Glu56 stands out on this patch of the target: it is the one acidic residue in a site crowded with positive charge from Arg61, Lys64, Arg67, Arg75, Arg76 and Arg79. The target is an ArsR/SmtB family transcription factor from Actinomycetes, and proteins of this family typically bind DNA. The site also offers polar residues such as Thr45, Ser46 and Ser60, and a few greasy ones, including Pro57, Leu63 and Ile81. The binder is a 75-residue helical miniprotein. Every structure and every verdict on binding below comes out of a model; nothing was measured.

Target sequence: MHFIAGDWEQRPGVPQSLIRDRLAAIAEPGRFEMCRHLLGEPITTSELAKRMGVSEPQVSRHLKRLRQVGLVTSRREGRMIYHRLHPQLVLSLGSDVLTAIMR

Starting binder, the first template: HPTIEDFLEFLAKISPKLKEIFEEALEEQGGNVAKAFHAFELTVYDEDPEMLKRLNNDPEYEAFFEELLAQYENQ

Here is the predicted structure of the unmutated complex.
């Protein structure tokens, strides 16, 4: 058994409010579905809207929420703006939640 | 109904630089408000991440974001 509960409880971690905000952001069905499209190659707002069958403003609202909690990053390349899911934060989300609950 | 000009005045009260960044973003994105907000926020983050954090915590900024996007909606 390599898990040591004390280490989790003693370490400074992601603030509980940020963890809850990340959960709320991903729980919305449209944003959850959008995350599926954000896992692959970086993607533009227009292509995301096309794939999901929703308006560009709606995609922008979802992307802004996900960026605000740090789950999505965006990068400019020329005149295009590409978005993607932050893979390390998604990967650690479960352990972040467990750590917050244990406190 | 808030306008883009109302939003630019709001930004200018905080900083003339913010107004300039949004004007350039809007021109760069061909008038597409949804893309302009993304470009604007990227530029602000690159120059002053704390300023972007303050904007995102400002209810007036968030209201402009929602209201201008609603006017530009392409269903």
């Amino acid at each position: 058994m390599h898990f040591i509960a004390g280490d989790w409880e003693q370490r400074p971690g992601v603030p509980q409010s940020l963890i809850r905000d990340r959960l709320a952001a991903i729980a919305e069905p449209g944003r959850f579905e959008m995350c599926r499209h954000l896992l692959g190659e970086p993607i533009t707002t227009s292509e995301l809207a096309k794939r999901m069958g929703v308006s560009e403003p709606q995609v922008s609202r979802h992307l802004k929420r996900l960026r605000q909690v740090g789950l999505v990053t965006s990068r400019r390349e020329g005149r295009m703006i590409y978005h993607r899911l932050h893979p390390q934060l998604v990967l650690s989300l479960g352990s972040d939640v467990l750590t917050a609950i244990m406190r | 109904h808030p306008t883009i000009e109302d939003f630019l005045e709001f930004l200018a009260k905080i900083s003339p630089k913010l107004k300039e960044i949004f004007e350039e973003a809007l021109e760069e994105q061909g008038g597409n408000v949804a893309k302009a907000f993304h470009a604007f926020e990227l530029t602000v983050y690159d120059e002053d991440p704390e300023m972007l954090k303050r904007l995102n915590n400002d209810p007036e900024y968030e209201a402009f974001f929602e209201e201008l996007l609603a006017q530009y909606e392409n269903q």

Each mutant is compared with the current template, which changes only when a mutant is predicted to be better.

## Mutant 1: position 38

What happens with glutamine in place of His38, in the binder's third helix? The model cannot place the starting binder reliably, so His38 has no dependable contacts to compare.

Result: The mutant is far more likely to bind, by the model, and becomes the template. Gln38 now hydrogen-bonds to the target's Thr45 and rests against it. A neutral side chain able to hydrogen-bond plausibly suits this polar spot, but without a trusted starting pose the cause stays open.

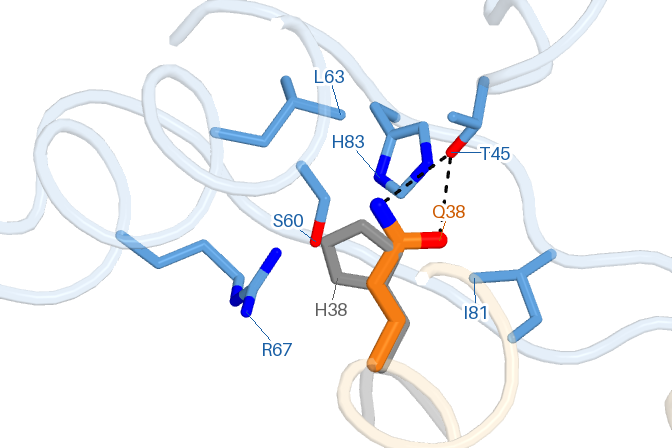
Glutamine in place of the binder's His38, with the old side chain gray, the new one orange and the target's Thr45, Ser60, Leu63, Arg67, Ile81 and His83 blue. Here and below, any dashes link polar atoms that lie close in one sampled model; the text follows the consensus of the predictions, so the two can differ.

## Mutant 2: position 29

Gln29, in the binder's second helix, hydrogen-bonds to the backbone of the target's Arg79. What does glycine in place of Gln29 do?

Result: The mutation is predicted to be neutral, and the template keeps Gln29. Gly29 has no lasting contact with the target. Elsewhere, the binder's Ala34 gains contact with Glu56, Gln38 a hydrogen bond to His83, and Leu42 contact with Ile81. These gains may offset the lost bond.

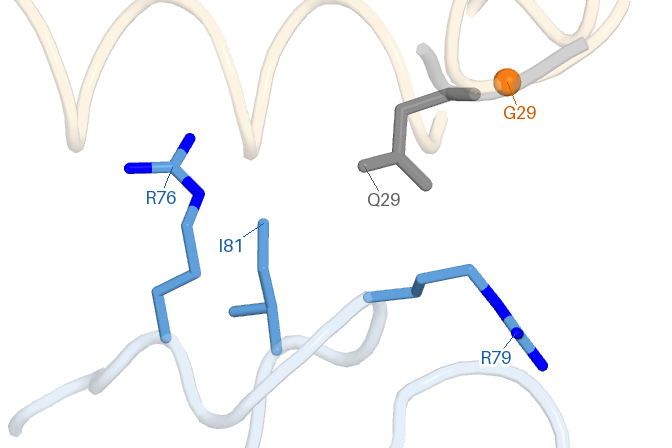
Glycine in place of the binder's Gln29, with the target's Arg76, Arg79 and Ile81.

## Mutant 3: position 39

Ala39, in the third helix, makes only faint contact with the target's Arg76 and Ile81. Would arginine in place of Ala39 find more to hold?

Result: A large predicted loss; the template stands. The model no longer settles on a reliable pose, so there are no new contacts to read. A likely reason is that a long, positively charged side chain is unwelcome beside the target's own arginines.

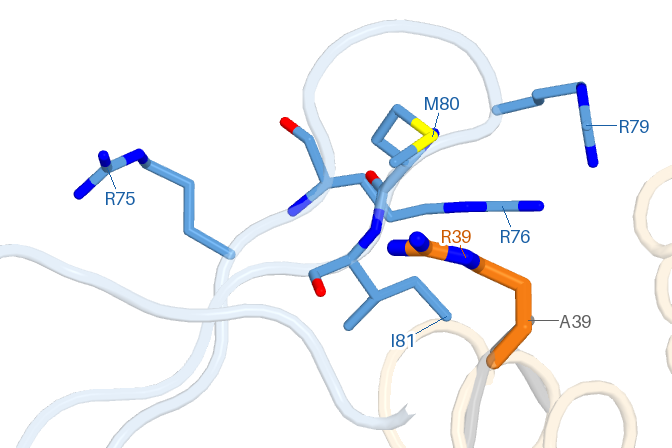
Arginine in place of the binder's Ala39, laid onto the earlier design's pose, with the target's Arg75, Arg76, Arg79, Met80 and Ile81.

## Mutant 4: position 66

Glu66, in the fifth helix, forms a salt bridge with the target's Arg61. How much does its charge matter when glutamine takes the place of Glu66?

Result: The mutant is expected to be a much weaker binder, so Glu66 stays. Again the model gives no dependable pose. Glutamine is close to glutamate in size but neutral, which suggests that the missing charge opposite Arg61 is what hurts.

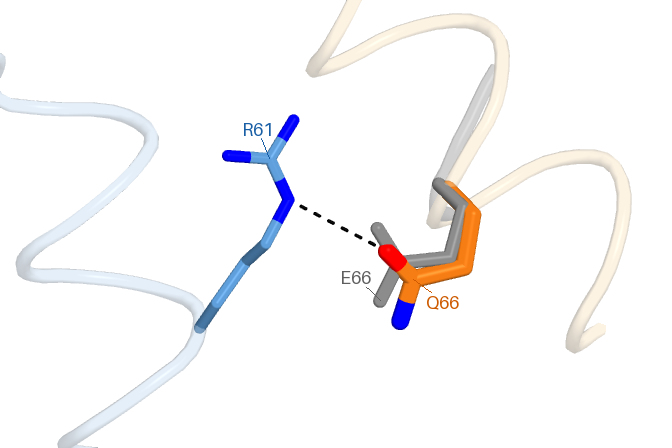
Glutamine in place of the binder's Glu66, with the target's Arg61.

## Mutant 5: position 35

Lys35, in the third helix, hydrogen-bonds to the target's Ser46. What follows from arginine in place of Lys35, which keeps the positive charge?

Result: The mutation is predicted to be beneficial, and Arg35 enters the template. It forms a salt bridge with the target's Glu56, and the neighboring Ala34 now touches Glu56 too. Pairing with the site's lone acid is a reasonable explanation for the gain.

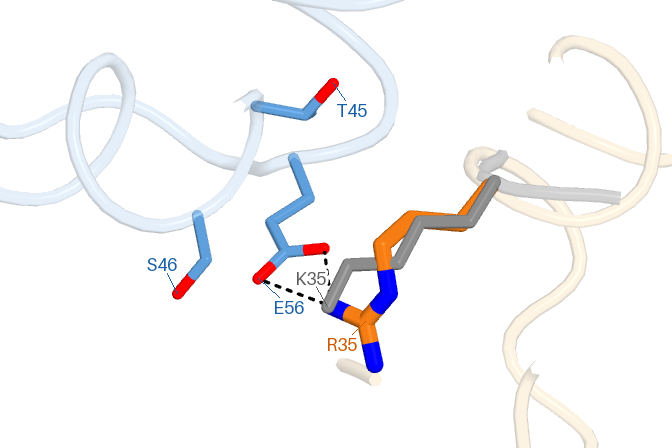
Arginine in place of the binder's Lys35, with the target's Thr45, Ser46 and Glu56.

## Mutant 6: position 41

Glu41, in the third helix, bridges two target residues, Lys64 and Arg67. Can aspartate in place of Glu41, equally charged but shorter, do the same?

Result: It is less likely to bind, by the model, and Glu41 is kept. Asp41 holds Arg67 but loses Lys64, probably because it is shorter. The binder's Glu28 also loses contact with Arg79, and Asn56 its hydrogen bond to Lys64. New hydrogen bonds, from Gln38 to His83 and from the backbone of Ala39 to Arg76, don't make up for this.

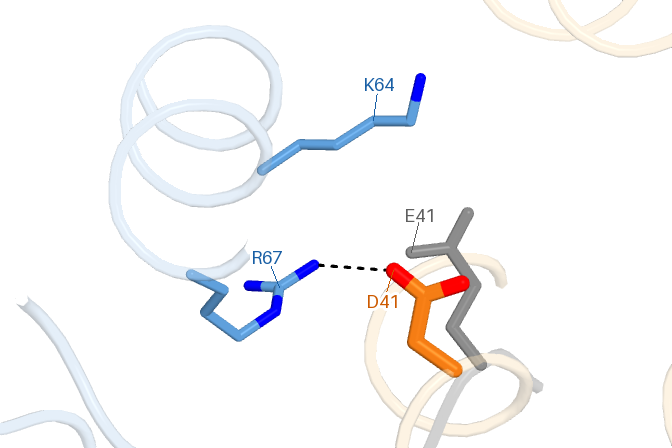
Aspartate in place of the binder's Glu41, with the target's Lys64 and Arg67.

## Mutant 7: position 42

Leu42, in the third helix, lies against the target's Ser74 and Arg76. Does isoleucine in place of Leu42, the same size but differently branched, change anything?

Result: The mutant is expected to be a stronger binder and becomes the template. Ile42 touches the same two residues, so its own contacts don't explain the gain. Nearby, the binder's Ala39 now packs against Arg76, and Asn56 both touches and hydrogen-bonds to Gln68. A slightly better overall fit is possible.

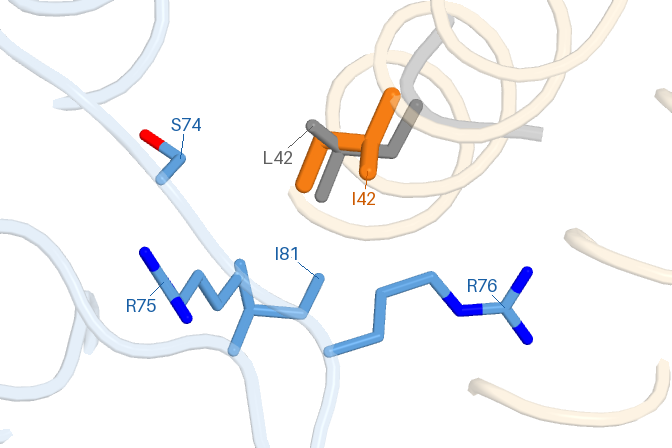
Isoleucine in place of the binder's Leu42, with the target's Ser74, Arg75, Arg76 and Ile81.

## Mutant 8: position 56

Asn56, in the fourth helix, hydrogen-bonds to the target's Lys64 and Gln68 and lies against Gln68. What if leucine sits in place of Asn56?

Result: The mutation is predicted to be strongly deleterious; Asn56 remains. Leu56 still touches Gln68 but cannot hydrogen-bond through its side chain, and the binder's Glu41 loses its salt bridge with Lys64. A greasy side chain seems a poor match for these polar partners.

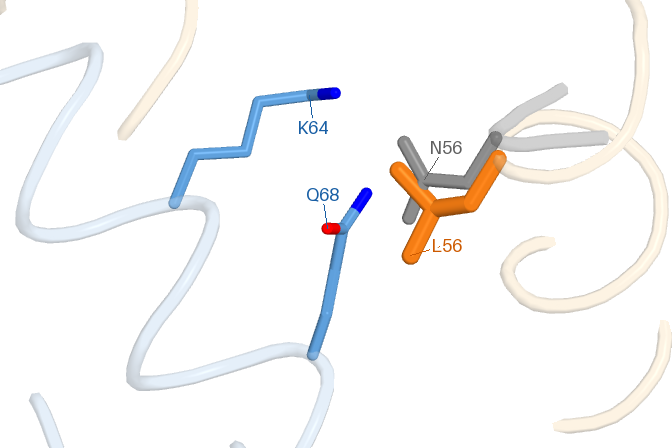
Leucine in place of the binder's Asn56, with the target's Lys64 and Gln68.

## Mutant 9: position 61

Tyr61, in the fifth helix, only grazes the target's Lys64. Is glutamate in place of Tyr61 a way to use that lysine?

Result: The mutant is predicted to destabilize the complex, and the template keeps Tyr61. Glu61 does form a salt bridge with Lys64, yet Asn56 loses its hydrogen bonds to Lys64 and Gln68, and the backbone of Ala34 loses one to Ser60. New contacts from Gln38 to Ile81 and Ile42 to Arg75 don't compensate. The added charge may simply compete for a lysine already in use.

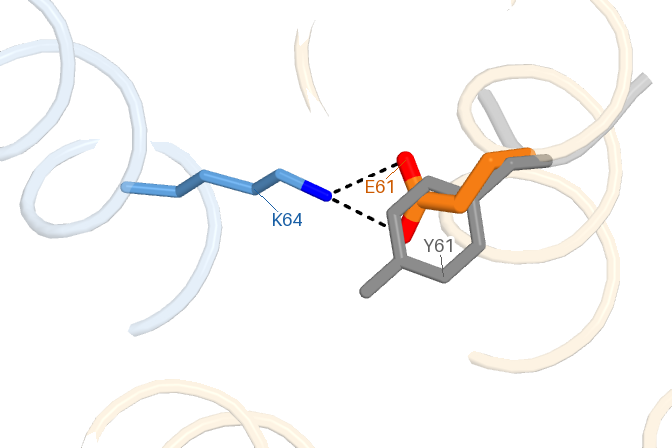
Glutamate in place of the binder's Tyr61, with the target's Lys64.

## Mutant 10: position 39 again

Ala39 now packs against the target's Arg76. What does asparagine in place of Ala39, polar but uncharged, bring?

Result: No real change is predicted, and Ala39 stays. Asn39 keeps the contact with Arg76 and adds a hydrogen bond to it. The extra bond brings no predicted benefit, though a modest neutral side chain is evidently tolerated here.

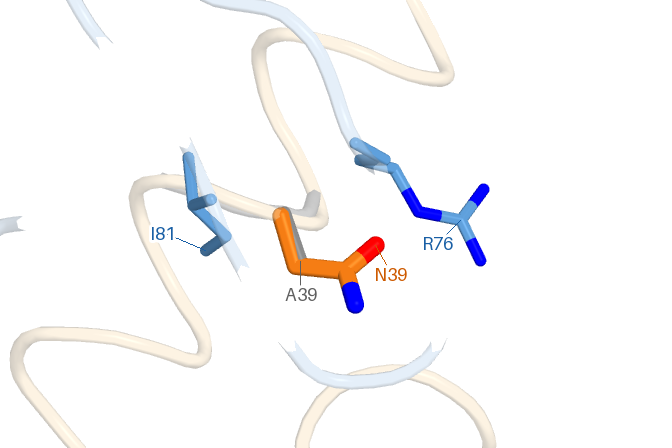
Asparagine in place of the binder's Ala39, with the target's Arg76 and Ile81.

## Mutant 11: positions 17, 45, 56 and 65

Four mutations arrive together: glutamate in place of Lys17, glutamate in place of Tyr45, aspartate in place of Asn56 and tyrosine in place of Phe65. Lys17 and Tyr45 have no steady contact with the target. Asn56 hydrogen-bonds to Lys64 and Gln68, and Phe65 packs against Arg61 and Lys64. What is the combined effect?

Result: A predicted gain, and all four are carried forward. Asp56 forms a salt bridge with Lys64; Tyr65 hydrogen-bonds to Ser60, at both side chain and backbone, while still touching Lys64. Ala34 loses its contacts with Glu56 and Ser60, and Glu73 its packing on Ser55. Added negative charge may suit this basic site, but the gain cannot be assigned to any one mutation.

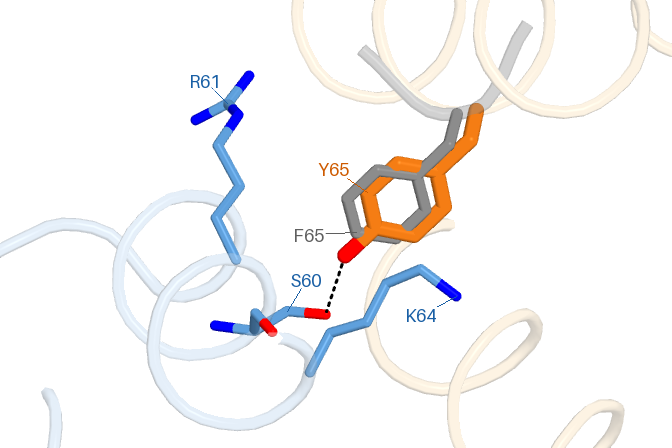
Tyrosine in place of the binder's Phe65, with the target's Ser60, Arg61 and Lys64.

## Mutant 12: position 28

Glu28, in the second helix, forms a salt bridge with the target's Arg76 and lies against Arg79. Can methionine in place of Glu28 hold on by packing alone?

Result: It is expected to be a weaker binder; Glu28 stays. Met28 packs on Gly78 and Arg79, and its backbone hydrogen-bonds to Arg79, but the salt bridge is gone. Losing that charge pair is the likely cost.

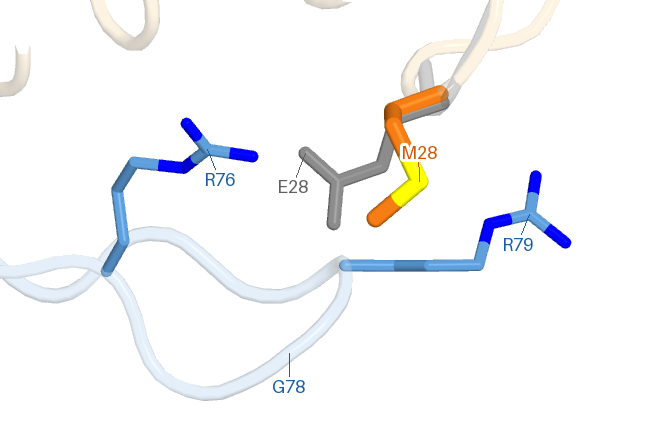
Methionine in place of the binder's Glu28, with the target's Arg76, Gly78 and Arg79.

## Mutant 13: position 28 again

The same salt bridge with the target's Arg76 is at stake. What does arginine in place of Glu28 do, with the charge reversed?

Result: The complex is predicted to be strongly destabilized, and the template is unchanged. Arg28 just skims Gly78 and Arg79, and the binder's Ala39 loses its packing on Arg76. Repulsion between like charges fits this result.

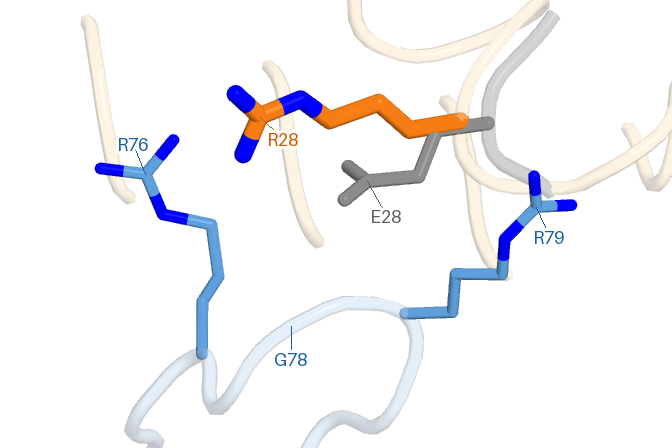
Arginine in place of the binder's Glu28, with the target's Arg76, Gly78 and Arg79.

## Mutant 14: positions 29, 35, 38 and 61

This mutant combines glutamate in place of Gln29, methionine in place of Arg35, asparagine in place of Gln38 and phenylalanine in place of Tyr61. Gln29 hydrogen-bonds to the backbone of Arg79, Arg35 pairs with Glu56, Gln38 hydrogen-bonds to Thr45 and also touches Ser60, and Tyr61 grazes Lys64. How does the set fare?

Result: Far less likely to bind, by the model, so none is kept. Met35 packs on Thr45 without the salt bridge to Glu56, while the other three make only weak contacts. Ile42 shifts from Arg76 to Ile81, and Ala39 loses Arg76. Lost polar and charged pairings probably contribute, in shares that can't be separated.

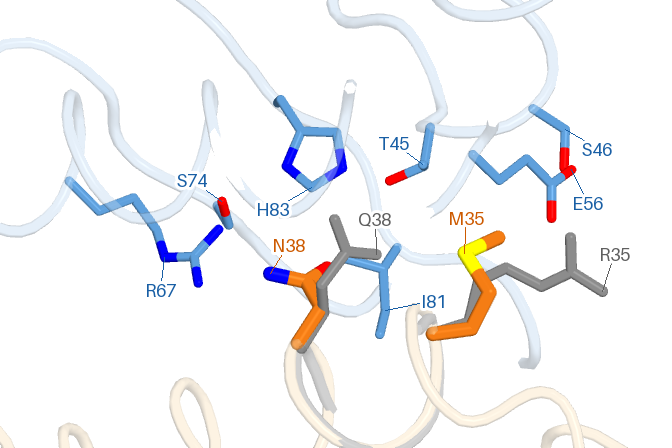
Asparagine in place of the binder's Gln38 and methionine in place of its Arg35, with the target's Thr45, Ser46, Glu56, Arg67, Ser74, Ile81 and His83.

## Mutant 15: positions 34, 42, 56 and 62

Here lysine stands in place of Ala34, leucine in place of Ile42, glutamate in place of Asp56 and glutamine in place of Glu62. Ala34 packs on the target's Pro57, Ile42 on Ser74 and Arg76, and Asp56 pairs with Lys64; Glu62 has no steady contact. Does the interface accept all four?

Result: A large predicted loss, and the template stands. With no reliable pose, there are no contacts to explain it, and no single mutation can be blamed.

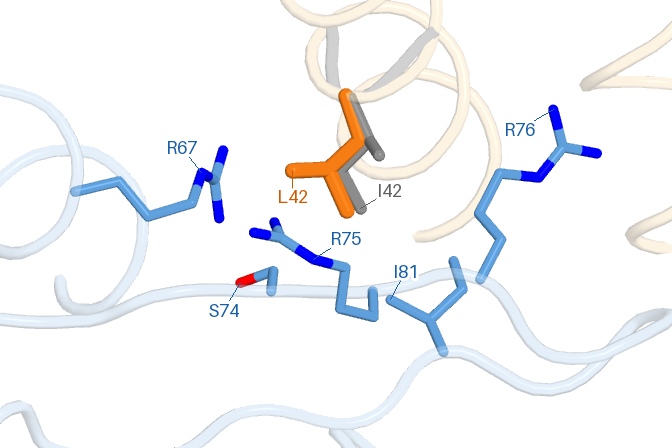
Leucine in place of the binder's Ile42, laid onto the earlier design's pose, with the target's Arg67, Ser74, Arg75, Arg76 and Ile81.

## Mutant 16: position 38 again

Gln38 hydrogen-bonds to the target's Thr45 and touches Ser60. What does the much larger tryptophan do in place of Gln38?

Result: The mutation is predicted to be deleterious, and Gln38 stays. Trp38 hydrogen-bonds to Ser60 and spreads over Leu63, Lys64, Arg67, Ser74, Ile81 and His83. Yet Ala34 loses Pro57, Glu41 loses its packing on Lys64, and Asp56 swaps Lys64 for Arg67. Its bulk probably disturbs neighbors that were already well placed.

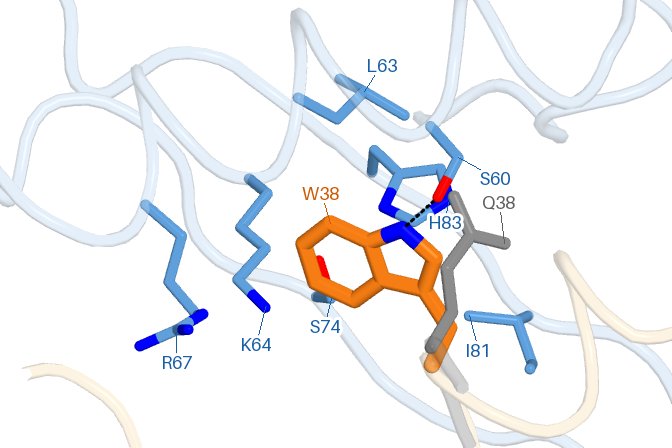
Tryptophan in place of the binder's Gln38, with the target's Ser60, Leu63, Lys64, Arg67, Ser74, Ile81 and His83.

## Mutant 17: position 73

Glu73, in a loop near the binder's end, hydrogen-bonds to the target's Ser55, packs on Pro57 and forms a salt bridge with Arg61. What if isoleucine takes the place of Glu73?

Result: A predicted loss, so Glu73 is retained. Ile73 has little more than a brush with Pro57, and a new hydrogen bond from Gln38 to Ser60 doesn't rescue the mutant. An uncharged side chain cannot replace the pairing with Arg61.

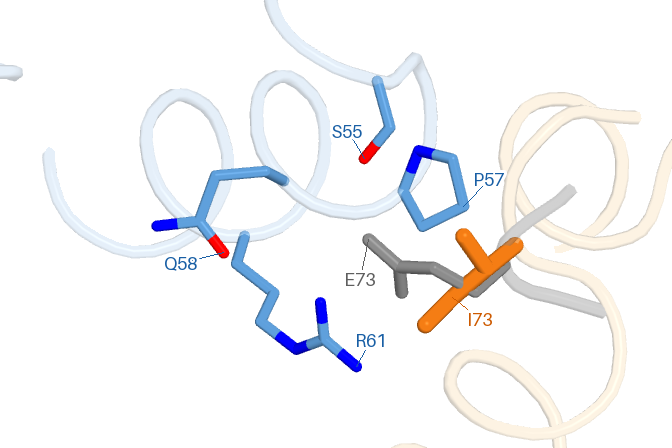
Isoleucine in place of the binder's Glu73, with the target's Ser55, Pro57, Gln58 and Arg61.

## Mutant 18: position 69

Leu69, in the fifth helix, packs on the target's Pro57 and Arg61. Since acids pair well with Arg61, is aspartate in place of Leu69 an improvement?

Result: The mutant is expected to be a far weaker binder, and Leu69 remains. Asp69 gains a salt bridge with Arg61, but Glu66 loses its own, and the packing on Pro57 disappears. The new charge seems to replace an existing pairing while giving up greasy contact.

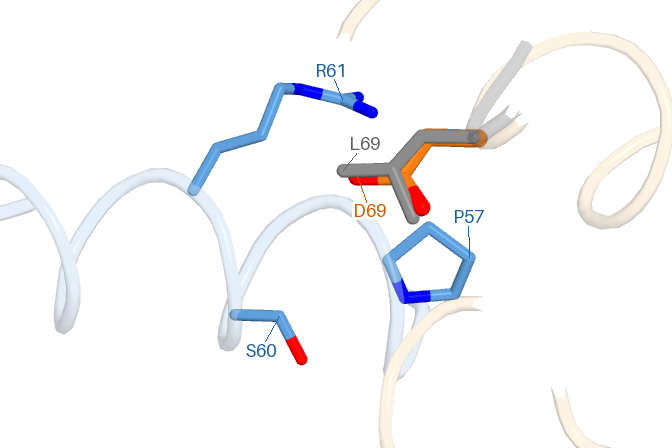
Aspartate in place of the binder's Leu69, with the target's Pro57, Ser60 and Arg61.

## Mutant 19: position 34

Ala34, in the third helix, packs on the target's Pro57. Does histidine in place of Ala34 make better use of the space?

Result: Roughly neutral, by the model, so the template keeps Ala34. His34 hydrogen-bonds to Glu56 and Ser60 and packs on both, as well as on Pro57. Against that, Gln38 loses its packing on Thr45 and Leu69 its contact with Pro57, which may cancel the local gains.

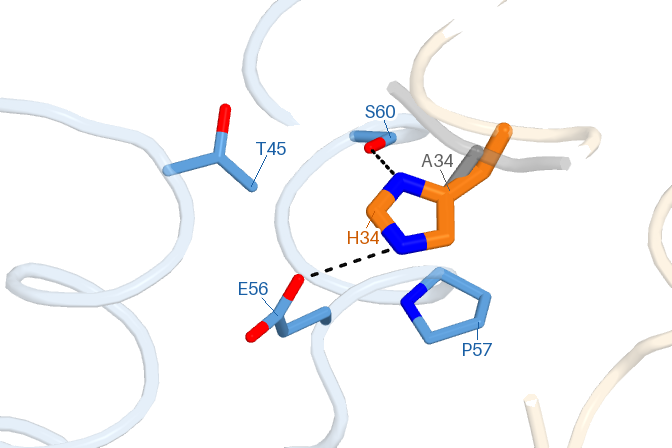
Histidine in place of the binder's Ala34, with the target's Thr45, Glu56, Pro57 and Ser60.

## The best design

The best design is the template set by mutant 11. It carries Gln38, Arg35, Ile42, Glu17, Glu45, Asp56 and Tyr65, and is predicted to be far more likely to bind than the starting binder.

Final binder sequence: HPTIEDFLEFLAKISPELKEIFEEALEEQGGNVARAFQAFEITVEDEDPEMLKRLDNDPEYEAFYEELLAQYENQ

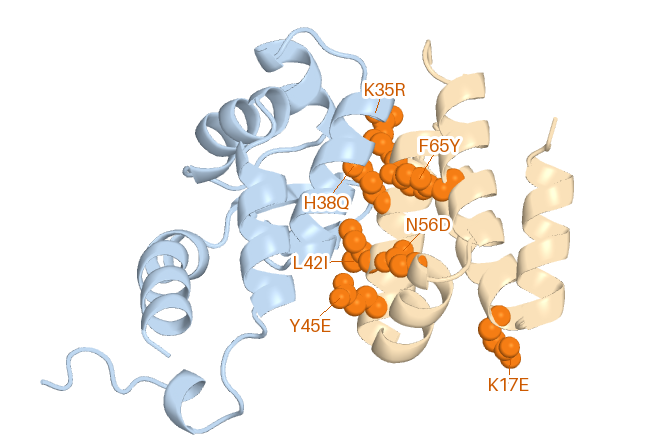
The whole final complex, with the target pale blue, the binder pale orange and the side chains that differ from the start shown as orange spheres.

## What this target wants from a binder

The predictions favor acids facing the basic patch. Glu28, Glu41, Glu66 and Glu73 pair with the target's arginines and lysine, and every replacement tried at these positions is predicted to be worse, even the shorter aspartate at 41. Where an acid goes still matters: new ones at 61 and 69 form salt bridges but disrupt existing contacts.

At position 35, a positive charge suits the target's Glu56, with arginine favored over lysine. Position 38 favors glutamine over histidine or bulky tryptophan. Position 56 favors a polar or acidic residue over leucine, though aspartate's advantage over asparagine was seen only in a group of mutations, as was that of tyrosine at 65.

Greasy contact has a smaller, specific role: Leu69 against Pro57 and Arg61, and isoleucine, favored over leucine, at 42. Positions 34 and 39 work with small alanine; histidine and asparagine, respectively, are tolerated without benefit. Position 29 also tolerates glycine.

What to avoid, above all, is positive charge facing the target's arginines, as at 28 and 39. Beyond that, the predictions disfavor trading a working salt bridge for greasy packing, and adding contacts at the expense of neighbors already in place.